Antibody variants against histidine triad nucleotide binding protein

The target was histidine triad nucleotide binding protein.

Target sequence: MRNTPNPCPFCAKIEDGTAEYVPVYNAVHFVPLNPVTEGHRLFVPDWHARHPNATATSEAMGAAVRWAASHLPDDAEYNLITSNGAAATQTVEHLHVHLVPRRPGDGLLLPWGGPR

Starting Fv (residues prefixed H: or L:, numbered sequentially along each chain): VH: EVQLVESGGGLVQPGGSLRLSCAASGFLFDQNPMNWVRQAPGKGLEWVGEIASEFDSYTTHYAESVKGRFTISRDDSKNSLYLQMNSLKTEDTAVYYCARGVRRFTGGGTYYTPGNPWGQGTTVTVSS VL: DIVMTQTPLSLSVTPGQPASISCKSSQSLLLSRGYNALNWVLQKPGQSPQRLIYEASTRSSGVPDRFSGSGSGTDFTLKISRVEAEDVGVYYCMQAYSLPTFGQGTKLEIK

In silico complex, binder last:
């Protein structure tokens, strides 16, 4: 199975000692390279989880929810998004949850926002 | 720059005590576990012990050869790791390295492992 | 008490030639999710140790492509595809399945 792989950029954050942990969860968080809104953060399990499973998703999603509850105002508006597979636009094969703060007129589209 | 610098080594007689320090910079010290590893003269590497970050409640683990005699502690406000060595024996003579650890959750438990960087080492000599 | 056994304990290699170091553990190092708790550590002469490979096969940052790790369970191998003069030193395998233990080390020298 193992090629000579490119290093996983999310694993690199953990290995470099520059990622922060979310209390309770086996997950870390950091700002993505190309944030789409102010406050955009990634939440990832602290192991290289290629495919979604209940444990990996629970750690990352739970971390995102806990972090948001602790660091954002009670009325904050945001999306929590995780994508599985190329059809859902996943490009990094380490499971991750996006926390994307939303504001009126921010121009970000959702899958149900268009005709047909 | 990422750096670990040990200090506090020296000559001590058997039964004595010594305290080693490790100063860290260039990474999030408070988010990472830490390790002590030693190397006796002309010998290989021997893991001494570890201390978790606050995330895992500063849990410590020790090699059987030092358990009960050595104590690892840390001060996150000073980015510093410590090794208190009591009841020293001649076989504790070694270069002592600190190393940044890495935490992993494996589904059945959490493990820690020495990663990078390692410090330059500080020499402890236990001799009459 | 996981015993790590390295072979050979000493290796003399002509520059540009490959090298291979075997590491065997007294019990499986395979953790959940297919993770092997096996690292390779290099100590160059007069220098501090540095981790080369973690999780059996993943190179640490800055480690050249000529280094590769393989294996699973109890049998692991470190390979250097083309040995260079800067590769001289002692190579240790280390398990992190339980309280860490090191192999005896393999001294790599240039012929």
């Amino acid at each position: 199975m193992r090629n000579t792989p490119n290093p996983c950029p999310f694993c690199a954050k953990i290995e470099d000692g520059t990622a922060e942990y979310v209390p309770v969860y086996n997950a870390v968080h950091f700002v993505p390279l190309n944030p789409v809104t102010e406050g955009h953060r990634l939440f990832v399990p602290d192991w290289h989880a290629r495919h979604p499973n209940a444990t990996a998703t629970s750690e990352a999603m739970g971390a995102a929810v806990r972090w948001a509850a602790s660091h954002l105002p009670d009325d904050a508006e945001y999306n929590l998004i995780t994508s599985n597979g190329a059809a859902a636009t996943q490009t990094v094969e380490h499971l991750h949850v996006h926390l994307v703060p939303r504001r009126p007129g921010d121009g970000l589209l959702l899958p149900w926002g268009g005709p047909r | 720059e990422v750096q670990l610098v040990e200090s506090g080594g020296g000559l001590v007689q058997p039964g004595g005590s010594l305290r080693l320090s490790c100063a860290a910079s260039g990474f999030l010290f408070d988010q990472n576990p830490m390790n002590w590893v030693r190397q006796a003269p002309g010998k290989g590497l021997e893991w001494v012990g570890e201390i978790a970050s606050e995330f895992d409640s500063y849990t410590t683990h020790y090699a059987e050869s030092v358990k009960g005699r050595f104590t690892i502690s840390r001060d996150d406000s000073k980015n510093s790791l410590y090794l208190q060595m009591n009841s020293l024996k001649t076989e504790d003579t070694a270069v002592y390295y600190c190393a940044r650890g890495v935490r992993r959750f494996t589904g059945g438990g959490t493990y820690y492992t020495p990663g990078n960087p390692w410090g330059q080492g500080t020499t402890v000599t236990v001799s009459s | 008490d996981i015993v790590m056994t390295q072979t050979p304990l000493s290796l003399s290699v002509t520059p540009g030639q490959p090298a291979s170091i075997s590491c065997k553990s007294s019990q499986s190092l395979l953790l959940s999710r297919g993770y092997n708790a096996l690292n390779w550590v290099l100590q160059k002469p007069g220098q501090s140790p540095q981790r080369l490979i973690y999780e059996a096969s993943t190179r640490s940052s800055g480690v050249p492509d000529r280094f590769s790790g393989s294996g699973s369970g109890t049998d692991f191998t470190l390979k250097i595809s083309r040995v260079e003069a800067e590769d001289v030193g002692v190579y240790y395998c280390m398990q992190a399945y339980s309280l860490p233990t090191f192999g005896q080390g393999t001294k790599l020298e240039i012929k």

Nothing was measured at the bench, so all structures and binding outcomes are model predictions.

The first mutant, H:R100K with H:R104K, outperformed the starting design in silico. Both sites lay in CDR-H3. H:K100 kept the arginine's hydrogen bond to the backbone of target E15 and its contact with target D16. H:K104 retained the salt bridge to target E15 but lost a backbone hydrogen bond at target D46 and packing against target W47. Elsewhere, H:L28 gained contact with target A19. Lysine preserved the positive charge facing this acidic patch, though the contacts did not show why it did better. This mutant became the incumbent.

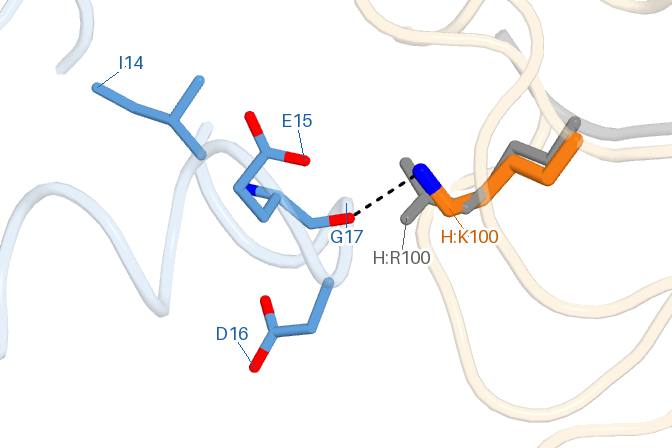
H:R100K is shown with the old side chain in gray, the new one in orange, and target I14, E15, D16 and G17 in blue. Dashes in these pictures mark polar contacts in a single prediction; a bond that most other predictions lack is treated as absent in the text.

Adding H:F105S in CDR-H3 and L:R33N in CDR-L1 gave a mutant that far outperformed the incumbent in silico. Serine kept the contacts with target N26 and W47 and the main-chain hydrogen bond to target D46, while asparagine still lay against target W47. The new packing was elsewhere, between L:Y35 and target H48 and between L:T58 and target P7. Neither mutation could be credited alone, and both were carried forward.

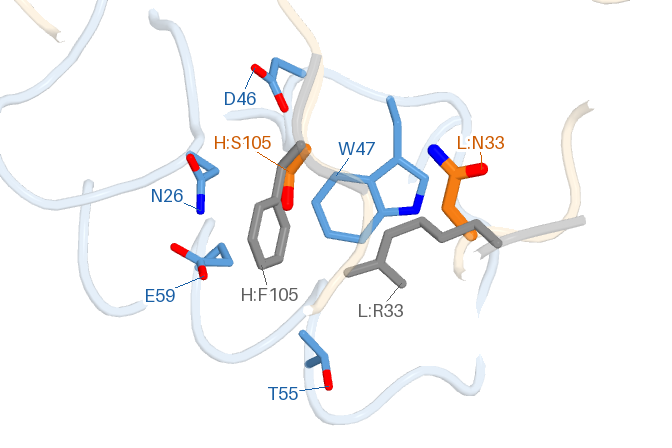
H:F105S and L:R33N are shown with target N26, D46, W47, T55 and E59.

H:S105R with L:R59P underperformed the incumbent by a wide margin in silico. H:R105 added a salt bridge to target E59. In CDR-L2, however, L:P59 lost the arginine's main-chain hydrogen bond with target P5 and its hydrogen bond to target N6. Proline has no amide hydrogen to donate and restricts the backbone, which may have disturbed the loop. The light chain's contacts with target H48 and P7 also disappeared.

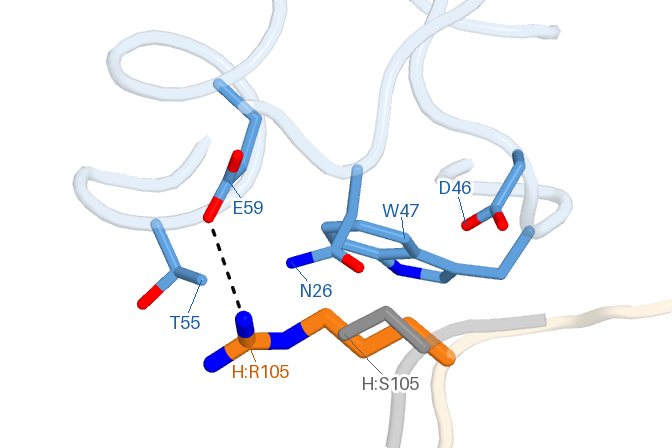
H:S105R is shown with target N26, D46, W47 and E59.

The pair H:F55R and H:K100R underperformed in silico. In CDR-H2, H:F55 had rested against target Y21 and P23. Arginine kept the first contact but exchanged the second for a hydrogen bond to the backbone of target Y25. An aromatic ring plausibly suited that tyrosine and proline surface better than a charged group did. H:R100 added contact with target G17, and H:S105 gained hydrogen bonds to target N26 and D46, yet the incumbent stood.

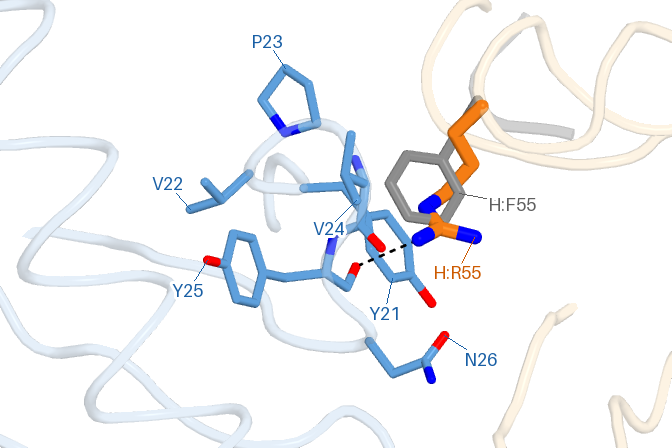
H:F55R is shown beside target Y21 through N26.

A mutant carrying H:F27E and H:F55L underperformed severely in silico. Leucine preserved the packing against target Y21 and P23. H:F27 in CDR-H1 had only grazed target D16 and G17, and glutamate made no lasting contact. However, H:L28 and H:N32 lost their hydrogen bonds to the backbone of target G17, and the bond from H:K100 shifted from target E15 to D16. H:F27 may have supported the loop's shape, and an added negative charge may have been unwelcome near this acidic stretch.

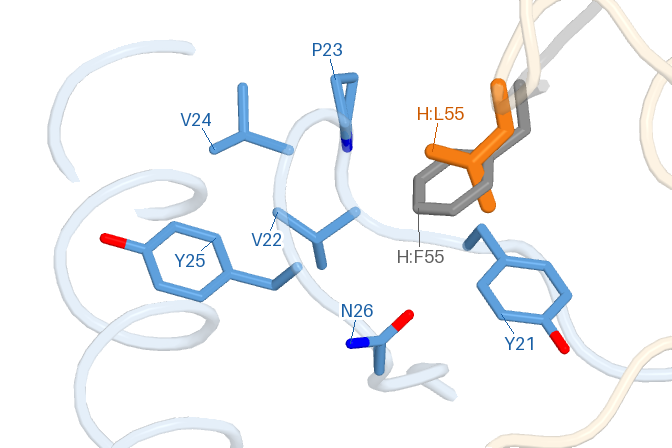
H:F55L is shown with target Y21, P23 and Y25.

H:F27S combined with L:Y35N also greatly underperformed the incumbent in silico. L:Y35 in CDR-L1 had both contacted and hydrogen-bonded to target R2 and H48, the latter at its backbone. The shorter asparagine held neither, probably for lack of reach. H:S27 made no stable contact, and H:L28 again lost its main-chain bond with target G17, consistent with a supporting role for H:F27.

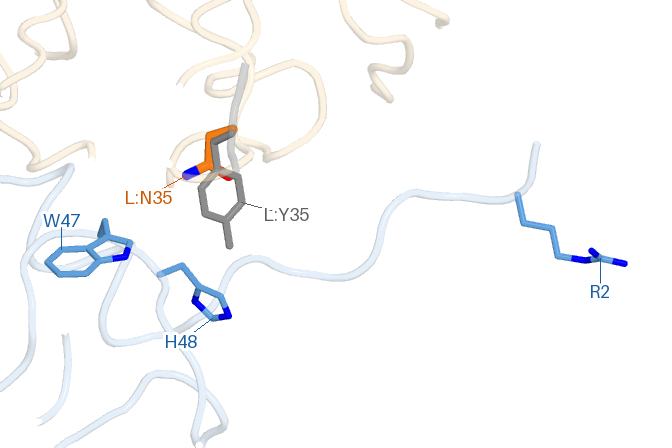
L:Y35N is shown with target R2, W47 and H48.

With H:K100R and L:T58V, the design underperformed in silico. H:R100 again added contact with target G17, accompanied by the extra hydrogen bonds from H:S105. In CDR-L2, valine lost the threonine's packing against target P7 and only brushed target R2 and N6. That loss may have mattered, but its effect could not be separated from the arginine's.

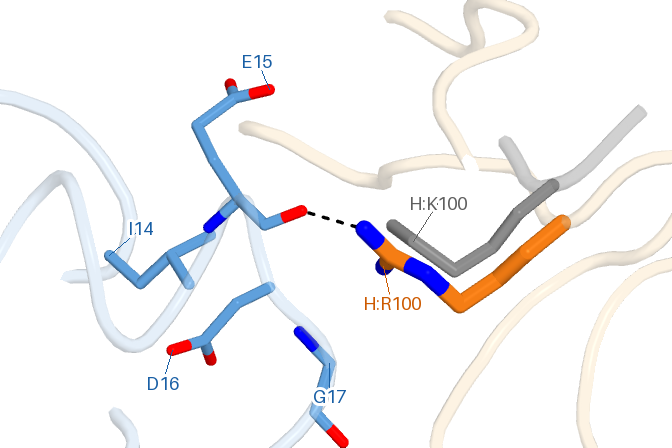
H:K100R is shown beside target I14 through G17.

H:R103G with L:T58Q underperformed heavily in silico. In the incumbent, H:R103 of CDR-H3 had formed a salt bridge with target D46, a hydrogen bond to target N26, and both packing and a main-chain hydrogen bond with target Y21. L:T58 had touched target P7. The mutant could not be placed reliably on the target, so its contacts were unknown. Glycine presumably removed an anchoring side chain and loosened the loop.

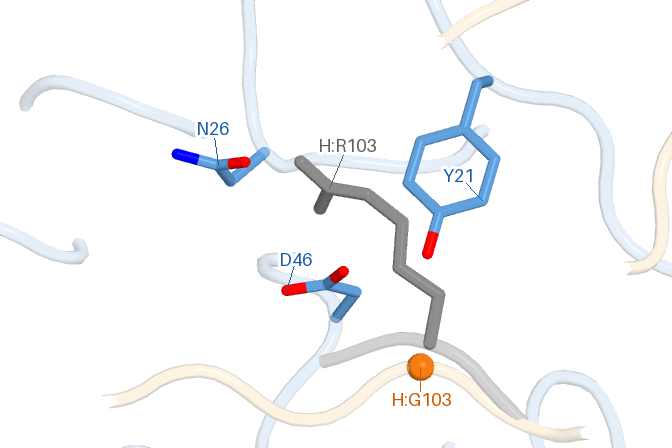
H:R103G is laid onto the incumbent's pose, with target Y21, N26 and D46.

The mutations H:S105F and L:S57F together outperformed the incumbent in silico. The restored H:F105 met target N26, D46 and W47 just as serine had. In CDR-L2, L:S57 had only skimmed target T4 and P5, and phenylalanine there found no persistent partner. A ring at H:105 might have covered target W47 more fully, but serine had also appeared in a large gain, and the contacts left the result unexplained. Both mutations entered the new incumbent.

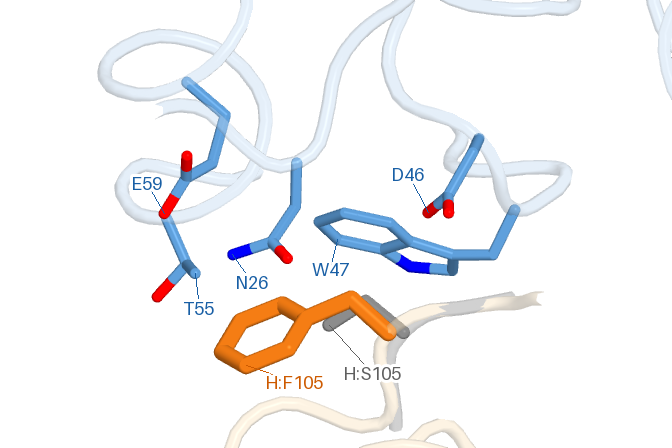
H:S105F is shown with target N26, D46, W47, T55 and E59.

Against this incumbent, the CDR-H3 pair H:V102H and H:K104V underperformed sharply in silico. Histidine kept the contact with target E15 and added target I14. H:V104 still touched target W47 but lost the lysine's salt bridge to target E15 and contact with target D46. L:S60 gained a hydrogen bond to target E15, while light-chain packing against target W47 and H48 fell away. Removing a positive charge between acidic residues was a likely cost.

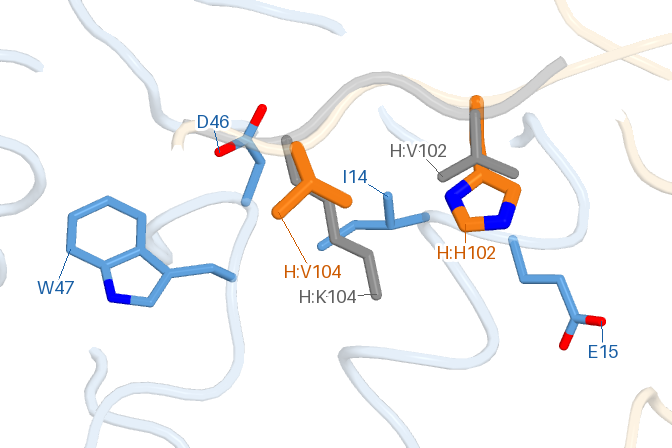
H:K104V and H:V102H are shown with target I14, E15, D46 and W47.

L:N33F with L:Y54P underperformed in silico. Phenylalanine lay against target W47, as asparagine had. The framework residue L:Y54 had leaned on target E15, which proline scarcely reached. H:K104 also lost its packing against target D46 and W47, and L:Y35 shifted its packing from target H48 to W47. The framework tyrosine may have helped to seat target E15 among its partners.

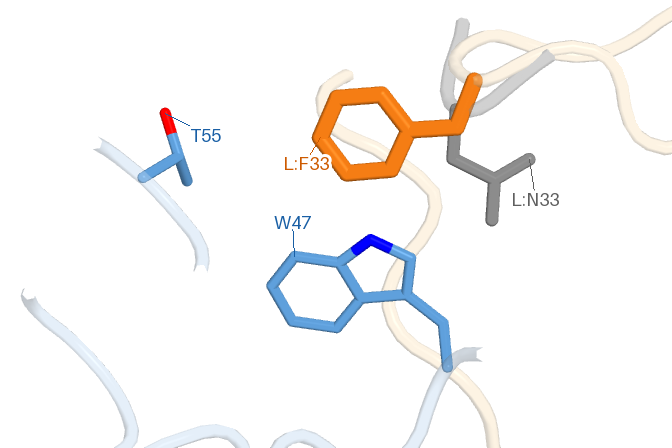
L:N33F is shown with target W47 and T55.

Introducing H:K104Y and H:N116Y into CDR-H3 made the design underperform by a large margin in silico. H:Y104 replaced the salt bridge to target E15 with a hydrogen bond and lost contact with target D46 and W47. Position H:116 stayed at the fringe of target E15. New light-chain contacts with target R2, P5 and N6 evidently did not compensate. As with valine, the result suggested that H:104 needed a positive charge.

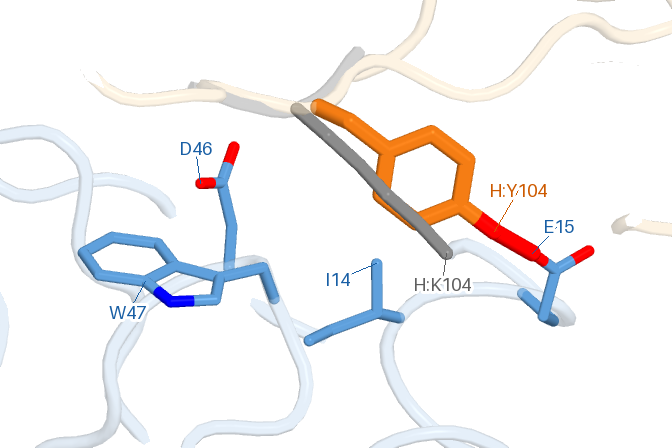
H:K104Y is shown with target I14, E15, D46 and W47.

H:K100R paired with H:F105S far underperformed the incumbent in silico. Arginine again reached target G17, and serine added hydrogen bonds to target N26 and D46. Meanwhile, packing was lost between H:N32 and target G17, and between H:K104 and target D46 and W47. Polar groups must shed water to pair at an interface, so the new bonds may have returned too little to cover those losses.

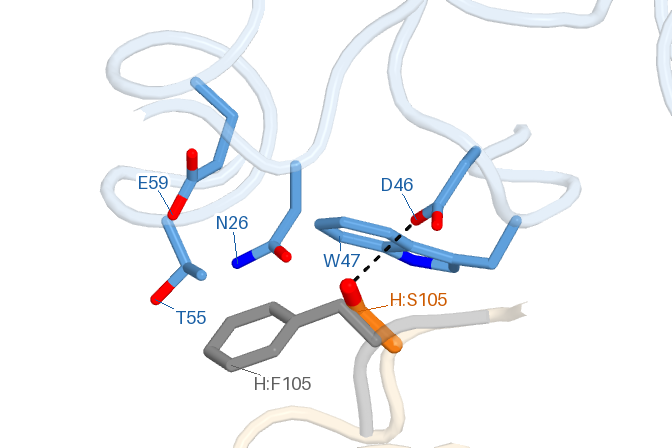
H:F105S is shown with target N26, D46 and W47.

The mutant with H:F55R and H:R103F underperformed badly in silico. H:R55 traded packing against target P23 and Y25 for hydrogen bonds to target N26 and the backbone of target Y25. H:F103 kept the interactions with target Y21 but lost the hydrogen bond to target N26 and the salt bridge to target D46, neither of which a phenyl ring can form. Light-chain packing against target W47 and H48 was also lost. Bulk alone seemed insufficient at H:103.

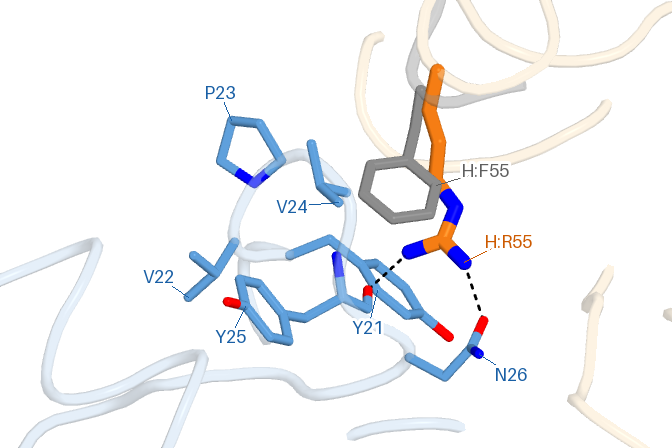
H:F55R is shown with target Y21, P23, Y25 and N26.

The best design overall carried H:R100K, H:R104K, L:R33N and L:S57F, with H:F105 restored. It far outperformed the start in silico, and its interface was predicted with confidence.

Final Fv: VH: EVQLVESGGGLVQPGGSLRLSCAASGFLFDQNPMNWVRQAPGKGLEWVGEIASEFDSYTTHYAESVKGRFTISRDDSKNSLYLQMNSLKTEDTAVYYCAKGVRKFTGGGTYYTPGNPWGQGTTVTVSS VL: DIVMTQTPLSLSVTPGQPASISCKSSQSLLLSNGYNALNWVLQKPGQSPQRLIYEAFTRSSGVPDRFSGSGSGTDFTLKISRVEAEDVGVYYCMQAYSLPTFGQGTKLEIK

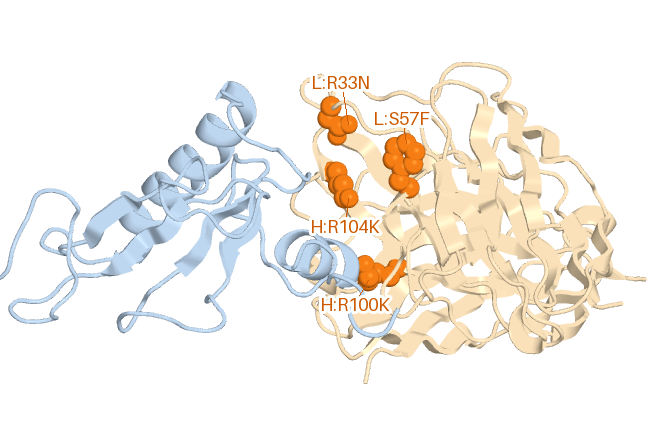
The final complex is shown with the target in pale blue, the binder in pale orange, and side chains that differ from the start as orange spheres.

The predictions favored positive charge facing the target's acidic residues: lysine at H:100 and H:104 around target E15 and D16, and arginine at H:103 against target D46. H:V102, L:Y54 and a salt bridge from L:R51 completed the setting of target E15. They also favored aromatic side chains around this core, with H:F55 on target Y21, P23 and Y25, L:Y35 on target H48 and, less certainly, H:F105 on target W47, alongside a neutral asparagine at L:33. H:L28, H:Q31 and H:N32 held the target backbone at G17 and Y21, apparently with support from H:F27.

Because mutations always came in pairs, each preference remained an inference. On that basis, the changes to avoid were neutralizing H:103 or H:104, returning arginine to H:100, removing the rings at H:27, H:55 or L:35, and placing proline at L:54 or L:59. An added hydrogen bond or salt bridge was no guarantee of better predicted binding when existing packing was lost.